# Side-chain changes in a minibinder against a bacterial glutaredoxin

A tryptophan on a loop, just ahead of a Cys-Pro-Phe-Cys motif, is the most distinctive residue of this binding site. The target is a glutaredoxin from a Gammaproteobacteria bacterium, and the binder is a helical protein of 83 residues. All structures and outcomes here come from computation, not measurement.

Target sequence: MSRFPSRRALIDLMSRFVLFQDPWCPFCSRVTRFLDSNQYSLPMRNVAQDHDAYRELVEGGGRGTVPCLRIQQEDGSYRWLYESIDIINFLKVELAS

Starting binder: QERLNREIDDLYEFLVSKGEDERKARRRARKLKRIVRRAKSPEELLRLVFEEQLKIADDFTGSESELNAKFSRIMNIIKAMLQ

Folding the sequences together gives this model.
Amino acid sequence: MSRFPSRRALIDLMSRFVLFQDPWCPFCSRVTRFLDSNQYSLPMRNVAQDHDAYRELVEGGGRGTVPCLRIQQEDGSYRWLYESIDIINFLKVELAS
Amino acid sequence: QERLNREIDDLYEFLVSKGEDERKARRRARKLKRIVRRAKSPEELLRLVFEEQLKIADDFTGSESELNAKFSRIMNIIKAMLQ
């Protein structure tokens, strides 16, 4: 049986990303619908209910708006990618490989 | 109720300032105010307002962060009613 793409590569991609979101945010729904329709799963932080998540978003990303994708870079630092369309386009490229 | 109506007016002004047709933005604001007036519970209010925000977001072509900030002010008032 042939395998799907390398399991290690998928684990590495999934370990790099955390979606900061609020389920009552329309643009967050755009991202989660994209993930669901492609059967992807990412760790998520609900900034409306988790004050530590909200604080991390503001301090790291510079503003408390959602959705925001936290991307761990090779040097261990984080990139904070805002805007639902930009997040979706980024994930399409990263997950299509 | 008065706080929600003021935030809906602010949303209306924002949408027009970003290029939405004034009559369309006025209809959206009037519908949101009608929902605020007629909803039977904070849970129903939250759901119906969210559904209208989805429609507004589908048509919006400007900065998501700016629109979402306007949405969040409205939703935070409603969420406070649930506590």

The binder's third and fourth helices lie against the target's Trp24, Pro26 and Phe27, with the target's Asp22, Arg30, Glu83 and Ser84 offering polar contacts nearby. Each trial alters the best design so far, called the template, and is compared with it.

## Trial 1: L54Q, E64I and M75Y

In the starting binder, Leu54 rests on the target's Pro26 and Met75 on its Trp24. Glu64 lies against the target's Phe27, Glu83 and Ser84, hydrogen-bonds to the last two and forms a salt bridge with Arg30. With all three replaced, predicted affinity is far down, and the template stays.

The variant has no reliably modelled position on the target. Isoleucine cannot make the side-chain hydrogen bonds of glutamate, a plausible cost, but the three changes cannot be separated.

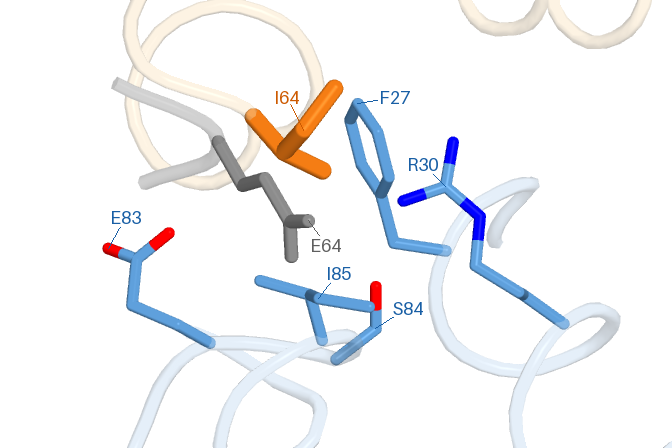
E64I, with the variant laid onto the earlier design's pose, showing the old side chain in gray, the new in orange and target Phe27, Arg30, Glu83, Ser84 and Ile85 in blue. In every panel, a dashed line is a polar contact in that particular model; the description keeps to bonds found in a majority of the models.

## Trial 2: Q1S

Gln1, the binder's first residue, has no lasting contact with the target. With Q1S in place, the binder outperforms the template in prediction, and the change is carried forward.

Ser1 is equally uninvolved, so the contacts do not explain the gain.

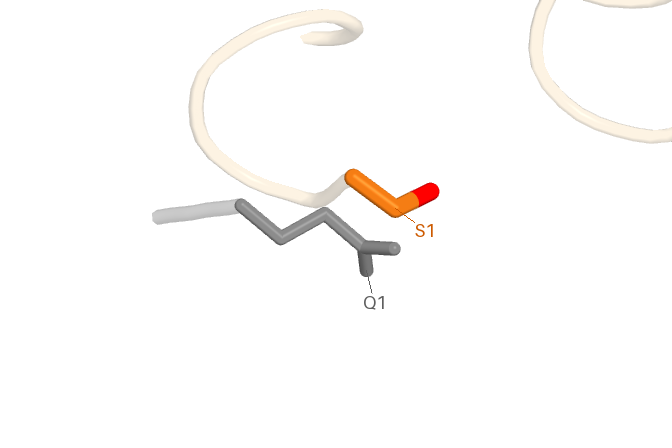
Q1S, with no target residue near enough to draw.

## Trial 3: F71L

Phe71, on the binder's fourth helix, sits against the target's Pro26 and Phe27. The F71L variant is predicted to bind more tightly and becomes the template.

Leu71 only grazes those residues, so the gain comes with less contact. A smaller hydrophobic side chain may let the surrounding helices settle more comfortably against the target.

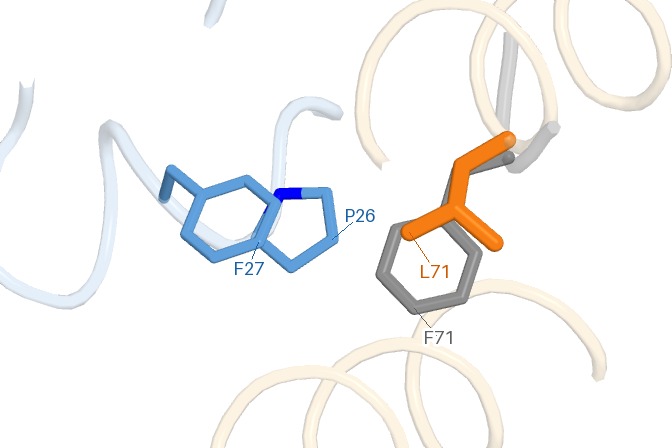
F71L beside target Pro26 and Phe27.

## Trial 4: F50L, E64K and S65N

The binder's Phe50, on the third helix, spans the target's Trp24, Cys25 and Pro26. Glu64 bonds to the target's Arg30 and Ser84, while Ser65 brushes its Glu83. Where these three changes are made, predicted affinity falls steeply, and none is kept.

No dependable complex emerges. Leucine offers less surface than phenylalanine, and lysine reverses the charge near the target's Arg30; either could contribute.

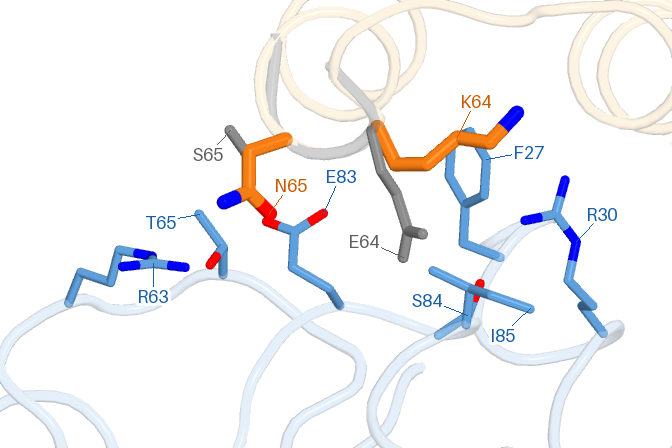
E64K and S65N, with the variant laid onto the earlier design's pose, near target Phe27, Arg30, Arg63, Thr65, Glu83 and Ser84.

## Trial 5: E64R

This trial changes only the binder's Glu64, which pairs with the target's Arg30 and hydrogen-bonds to both the backbone and the side chain of Ser84, though it lies close to the like-charged Glu83. By the model's reckoning, E64R is a far weaker binder, and the template stands.

The model cannot place this variant with confidence. Arginine might seem a good partner for the target's Glu83, but it is bulky, would repel Arg30 and cannot accept hydrogen bonds as a carboxylate does. The target's Ser84 lies at the start of a helix, where exposed backbone NH groups generally welcome negative charge.

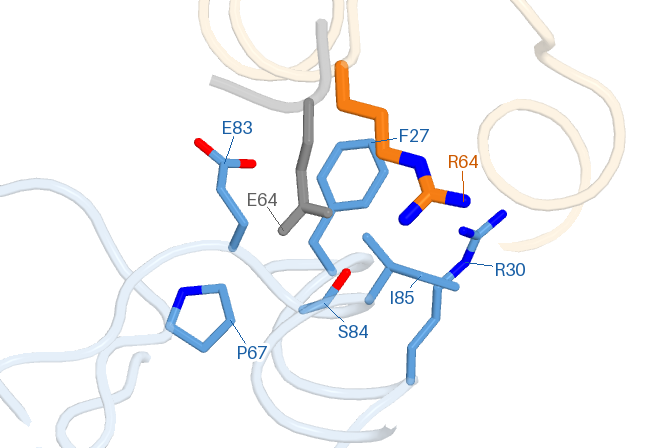
E64R among target Phe27, Arg30, Pro67, Glu83, Ser84 and Ile85.

## Trial 6: N68T

Asn68, on the binder's fourth helix, touches the target's Phe27 and hydrogen-bonds to the backbone of its Val66. For N68T, predicted affinity is down, and asparagine is retained.

Thr68 makes only glancing contact with the target's Phe27 and lacks the hydrogen bond. Its short, branched side chain probably fits this space less well.

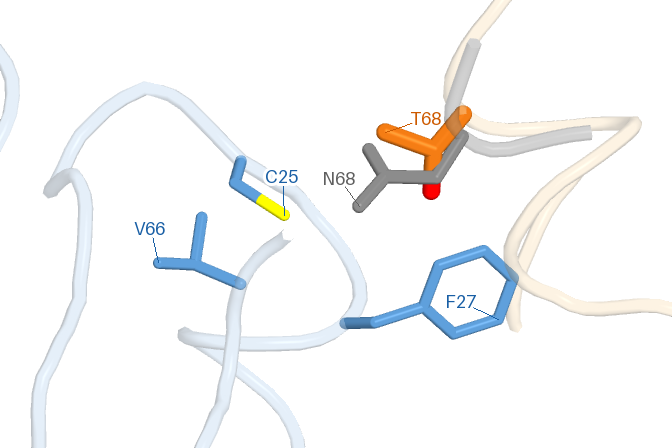
N68T beside target Cys25, Phe27 and Val66.

## Trial 7: D59E

Asp59, on the binder's third helix, makes no persistent contact with the target. With D59E in place, the binder roughly matches the template in predicted affinity, and the change is not adopted.

Glu59 also stays clear of the target, so lengthening this acid presumably leaves the interface undisturbed.

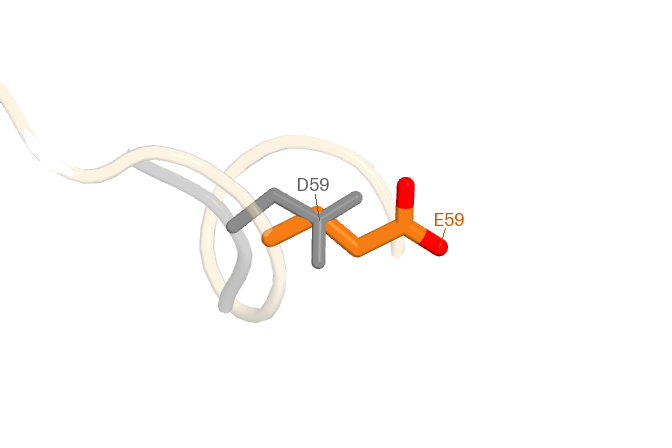
D59E, with no target residue close enough to show.

## Trial 8: L54I

The binder's Leu54 lies against the target's Pro26. The L54I variant is expected to bind about as tightly as the template, which remains in place.

Ile54 keeps that contact and also reaches the target's Ser29. The two isomers seem to cover the proline equally well, and the added contact brings no evident benefit.

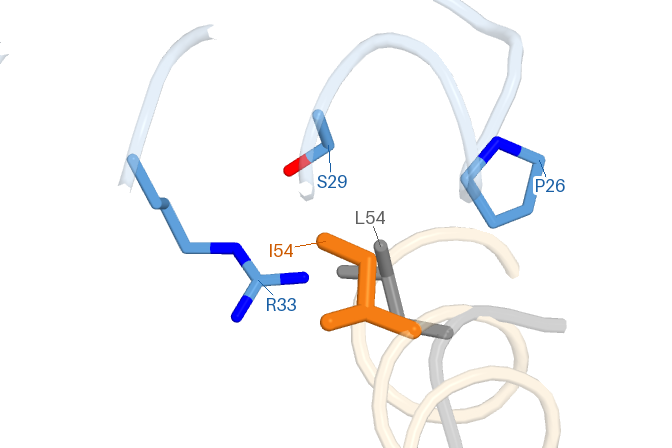
L54I near target Pro26, Ser29 and Arg33.

## Trial 9: L46Q, L54I and E64D

On the binder's third helix, Leu46 meets the target's Trp24 and Leu54 its Pro26. On the fourth, Glu64 bonds to the target's Arg30 and Ser84. Where these changes are combined, predicted affinity climbs, and all three enter the template.

Gln46 still lies against the target's Trp24, and Ile54 again adds Ser29. Asp64 gives up the salt bridge to the target's Arg30, but keeps the hydrogen bonds to Ser84 and has a backbone hydrogen bond to Glu83. Elsewhere, the binder's Gln53 comes to rest on the target's Pro26, while Asn68 loses its bond to the target's Val66.

The shorter acid may draw the binder into a slightly different seat. Since L54I alone makes little difference, the gain probably comes from L46Q, E64D or the combination. Neither lost bond appears essential.

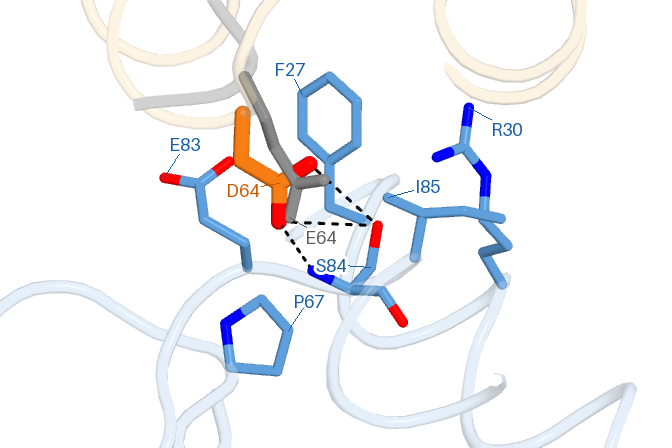
E64D among target Phe27, Arg30, Pro67, Glu83, Ser84 and Ile85.

## Trial 10: Q53M

The binder's Gln53, on the third helix, now touches the target's Pro26. In the model's estimate, Q53M is a weaker binder than the template and is set aside.

Met53 keeps the proline contact, but the binder's Lys79 loses both its salt bridge to the target's Asp22 and its contact with Trp24. The cost may therefore arise from a shift felt at the edge of the interface.

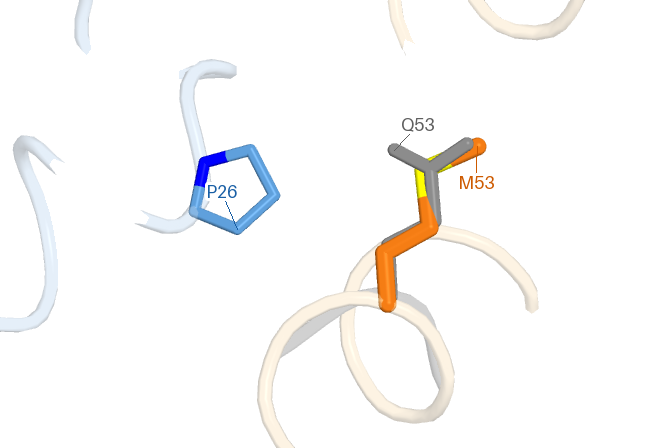
Q53M beside target Pro26.

## Trial 11: R47K

Arg47, on the binder's third helix, skims the target's Trp24. For R47K, predicted affinity is essentially flat, and arginine stays.

Lys47 touches the tryptophan just as lightly. Both side chains are long and positive, and they appear interchangeable at this peripheral position.

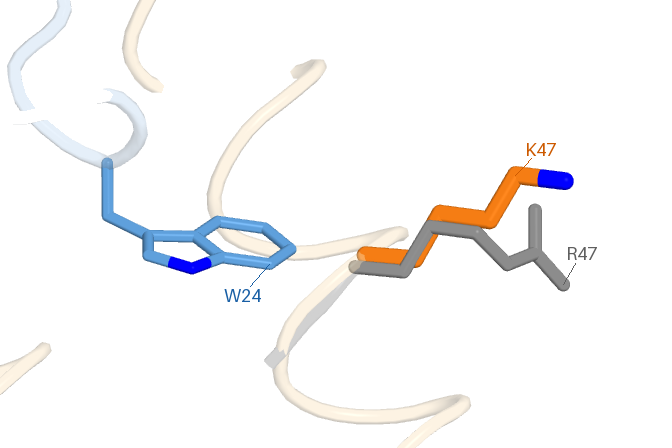
R47K beside target Trp24.

## Trial 12: S63T

Ser63, in the loop before the binder's fourth helix, has marginal contact with the target's Glu83. With S63T in place, the binder is predicted to perform about as well as the template, which is unchanged.

Thr63 keeps both the hydroxyl group and the faint contact, and its extra methyl group seems to matter little.

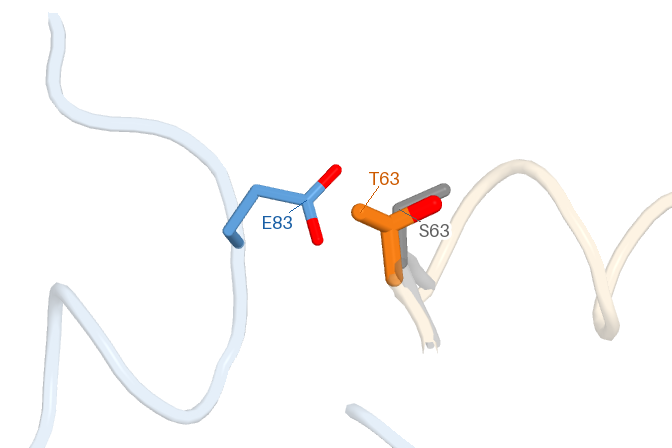
S63T beside target Glu83.

## Trial 13: Q46Y, D64N and L67V

The binder's Gln46 touches the target's Trp24, Asp64 hydrogen-bonds to its Glu83 and Ser84, and Leu67 leans on its Phe27. This variant is predicted to bind far more loosely and is discarded.

Its placement is too uncertain to yield contacts. Asparagine removes the charge near the target's Ser84, valine may fall short of Phe27, and tyrosine may crowd Trp24, but no single cause can be assigned.

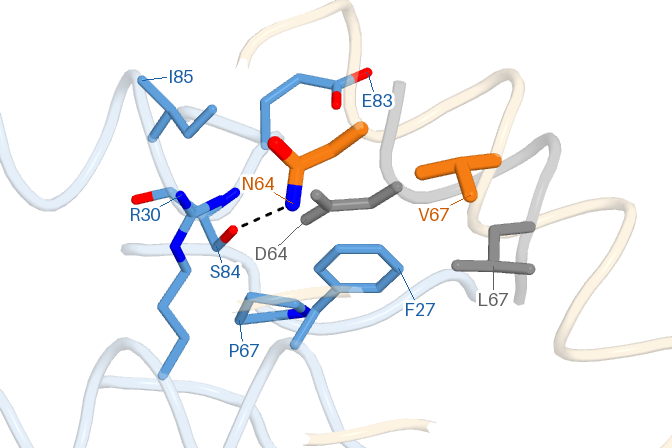
D64N and L67V near target Phe27, Arg30, Pro67, Glu83, Ser84 and Ile85.

## Trial 14: R47M, D64E and L71S

In the template, Arg47 lightly touches the target's Trp24, Asp64 bonds to its Glu83 and Ser84, and Leu71 grazes its Pro26 and Phe27. Where all three are changed, predicted affinity drops sharply, and the template is kept.

Glu64 restores the salt bridge to the target's Arg30 and adds a hydrogen bond to the backbone of Ile85, though the backbone bond to Glu83 disappears. Met47 loses touch with the target, and Ser71 meets only the target's Pro26. The binder's Lys79 again parts from the target's Asp22 and Trp24. Because glutamate at position 64 serves in earlier templates, suspicion falls more on the other changes, particularly a small polar serine beside a hydrophobic patch, though neither is tested alone.

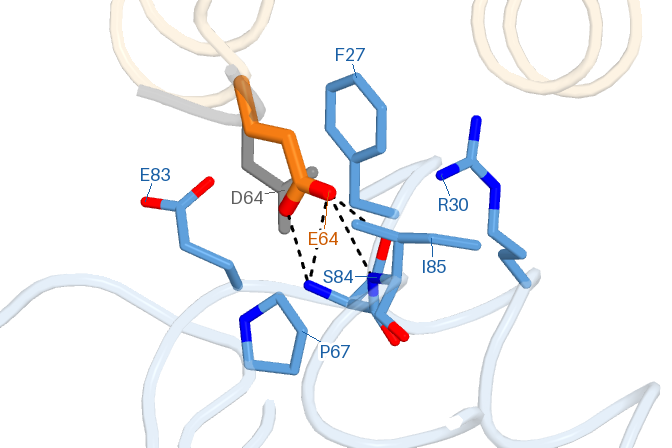
D64E among target Phe27, Arg30, Pro67, Glu83, Ser84 and Ile85.

## Trial 15: N68M

The binder's Asn68 now contacts only the target's Phe27. By the model's reckoning, N68M binds more weakly than the template, so asparagine remains.

Met68 spreads across the target's Cys25, Pro26 and Phe27, yet the binder's Lys79 loses its hold on the target's Asp22 and Trp24. The longer side chain may nudge the fourth helix out of position. Together with N68T, this suggests a space that suits the size and shape of asparagine.

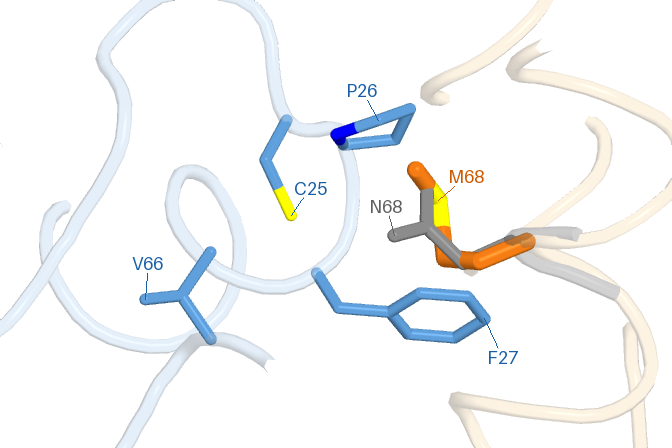
N68M beside target Cys25, Pro26, Phe27 and Val66.

## Trial 16: I54A, D64R and K79N

The binder's Ile54 covers the target's Pro26 and Ser29, Asp64 bonds to its Glu83 and Ser84, and Lys79 pairs with its Asp22 while lying against Trp24. For this set of changes, predicted affinity is far down, and none is carried forward.

The model finds no trustworthy binding arrangement. Arginine at position 64 has a similar effect alone in trial 5 and may suffice here. Alanine would also cover less of the proline, and asparagine cannot form a salt bridge.

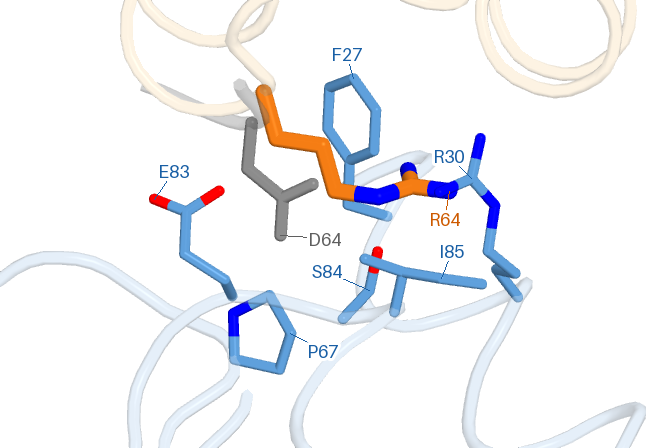
D64R, with the variant laid onto the earlier design's pose, near target Phe27, Arg30, Pro67, Glu83, Ser84 and Ile85.

## The final design and what the target favors

The best design is the template from trial 9, carrying Q1S, L46Q, L54I, E64D and F71L. It is predicted to bind far better than the starting binder, with a confidently modelled interface.

Final binder: SERLNREIDDLYEFLVSKGEDERKARRRARKLKRIVRRAKSPEELQRLVFEEQIKIADDFTGSDSELNAKLSRIMNIIKAMLQ

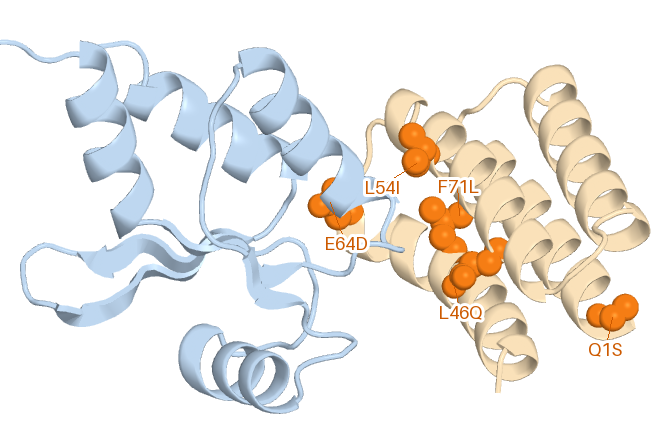
The final complex, with the target in pale blue, the binder in pale orange and side chains that differ from the start as orange spheres.

The predictions favor an acid at binder position 64, hydrogen-bonded to the target's Ser84. Aspartate and glutamate both serve, and the salt bridge to the target's Arg30 is dispensable. Arginine here is strongly disfavored, while lysine, isoleucine and asparagine appear only in combinations that fare far worse.

The target's Trp24, Pro26 and Phe27 form the nonpolar center of the site. The best model covers them with the binder's Phe50, Ala57, Leu67 and Met75, none tested alone, and with position 54, where leucine and isoleucine are equally suitable. Glutamines at 46 and 53 complete the cover, and the binder's Asp58 forms a salt bridge with the target's Arg33. Positions 47, 59 and 63 tolerate conservative changes.

Extra bulk or hydrophobic contact is not in itself rewarded: the predictions prefer leucine to phenylalanine at 71, glutamine to methionine at 53, and asparagine to methionine or threonine at 68. They also favor keeping the binder's Lys79 against the target's Asp22 and Trp24, since every variant seen to lose those contacts is predicted to bind more weakly.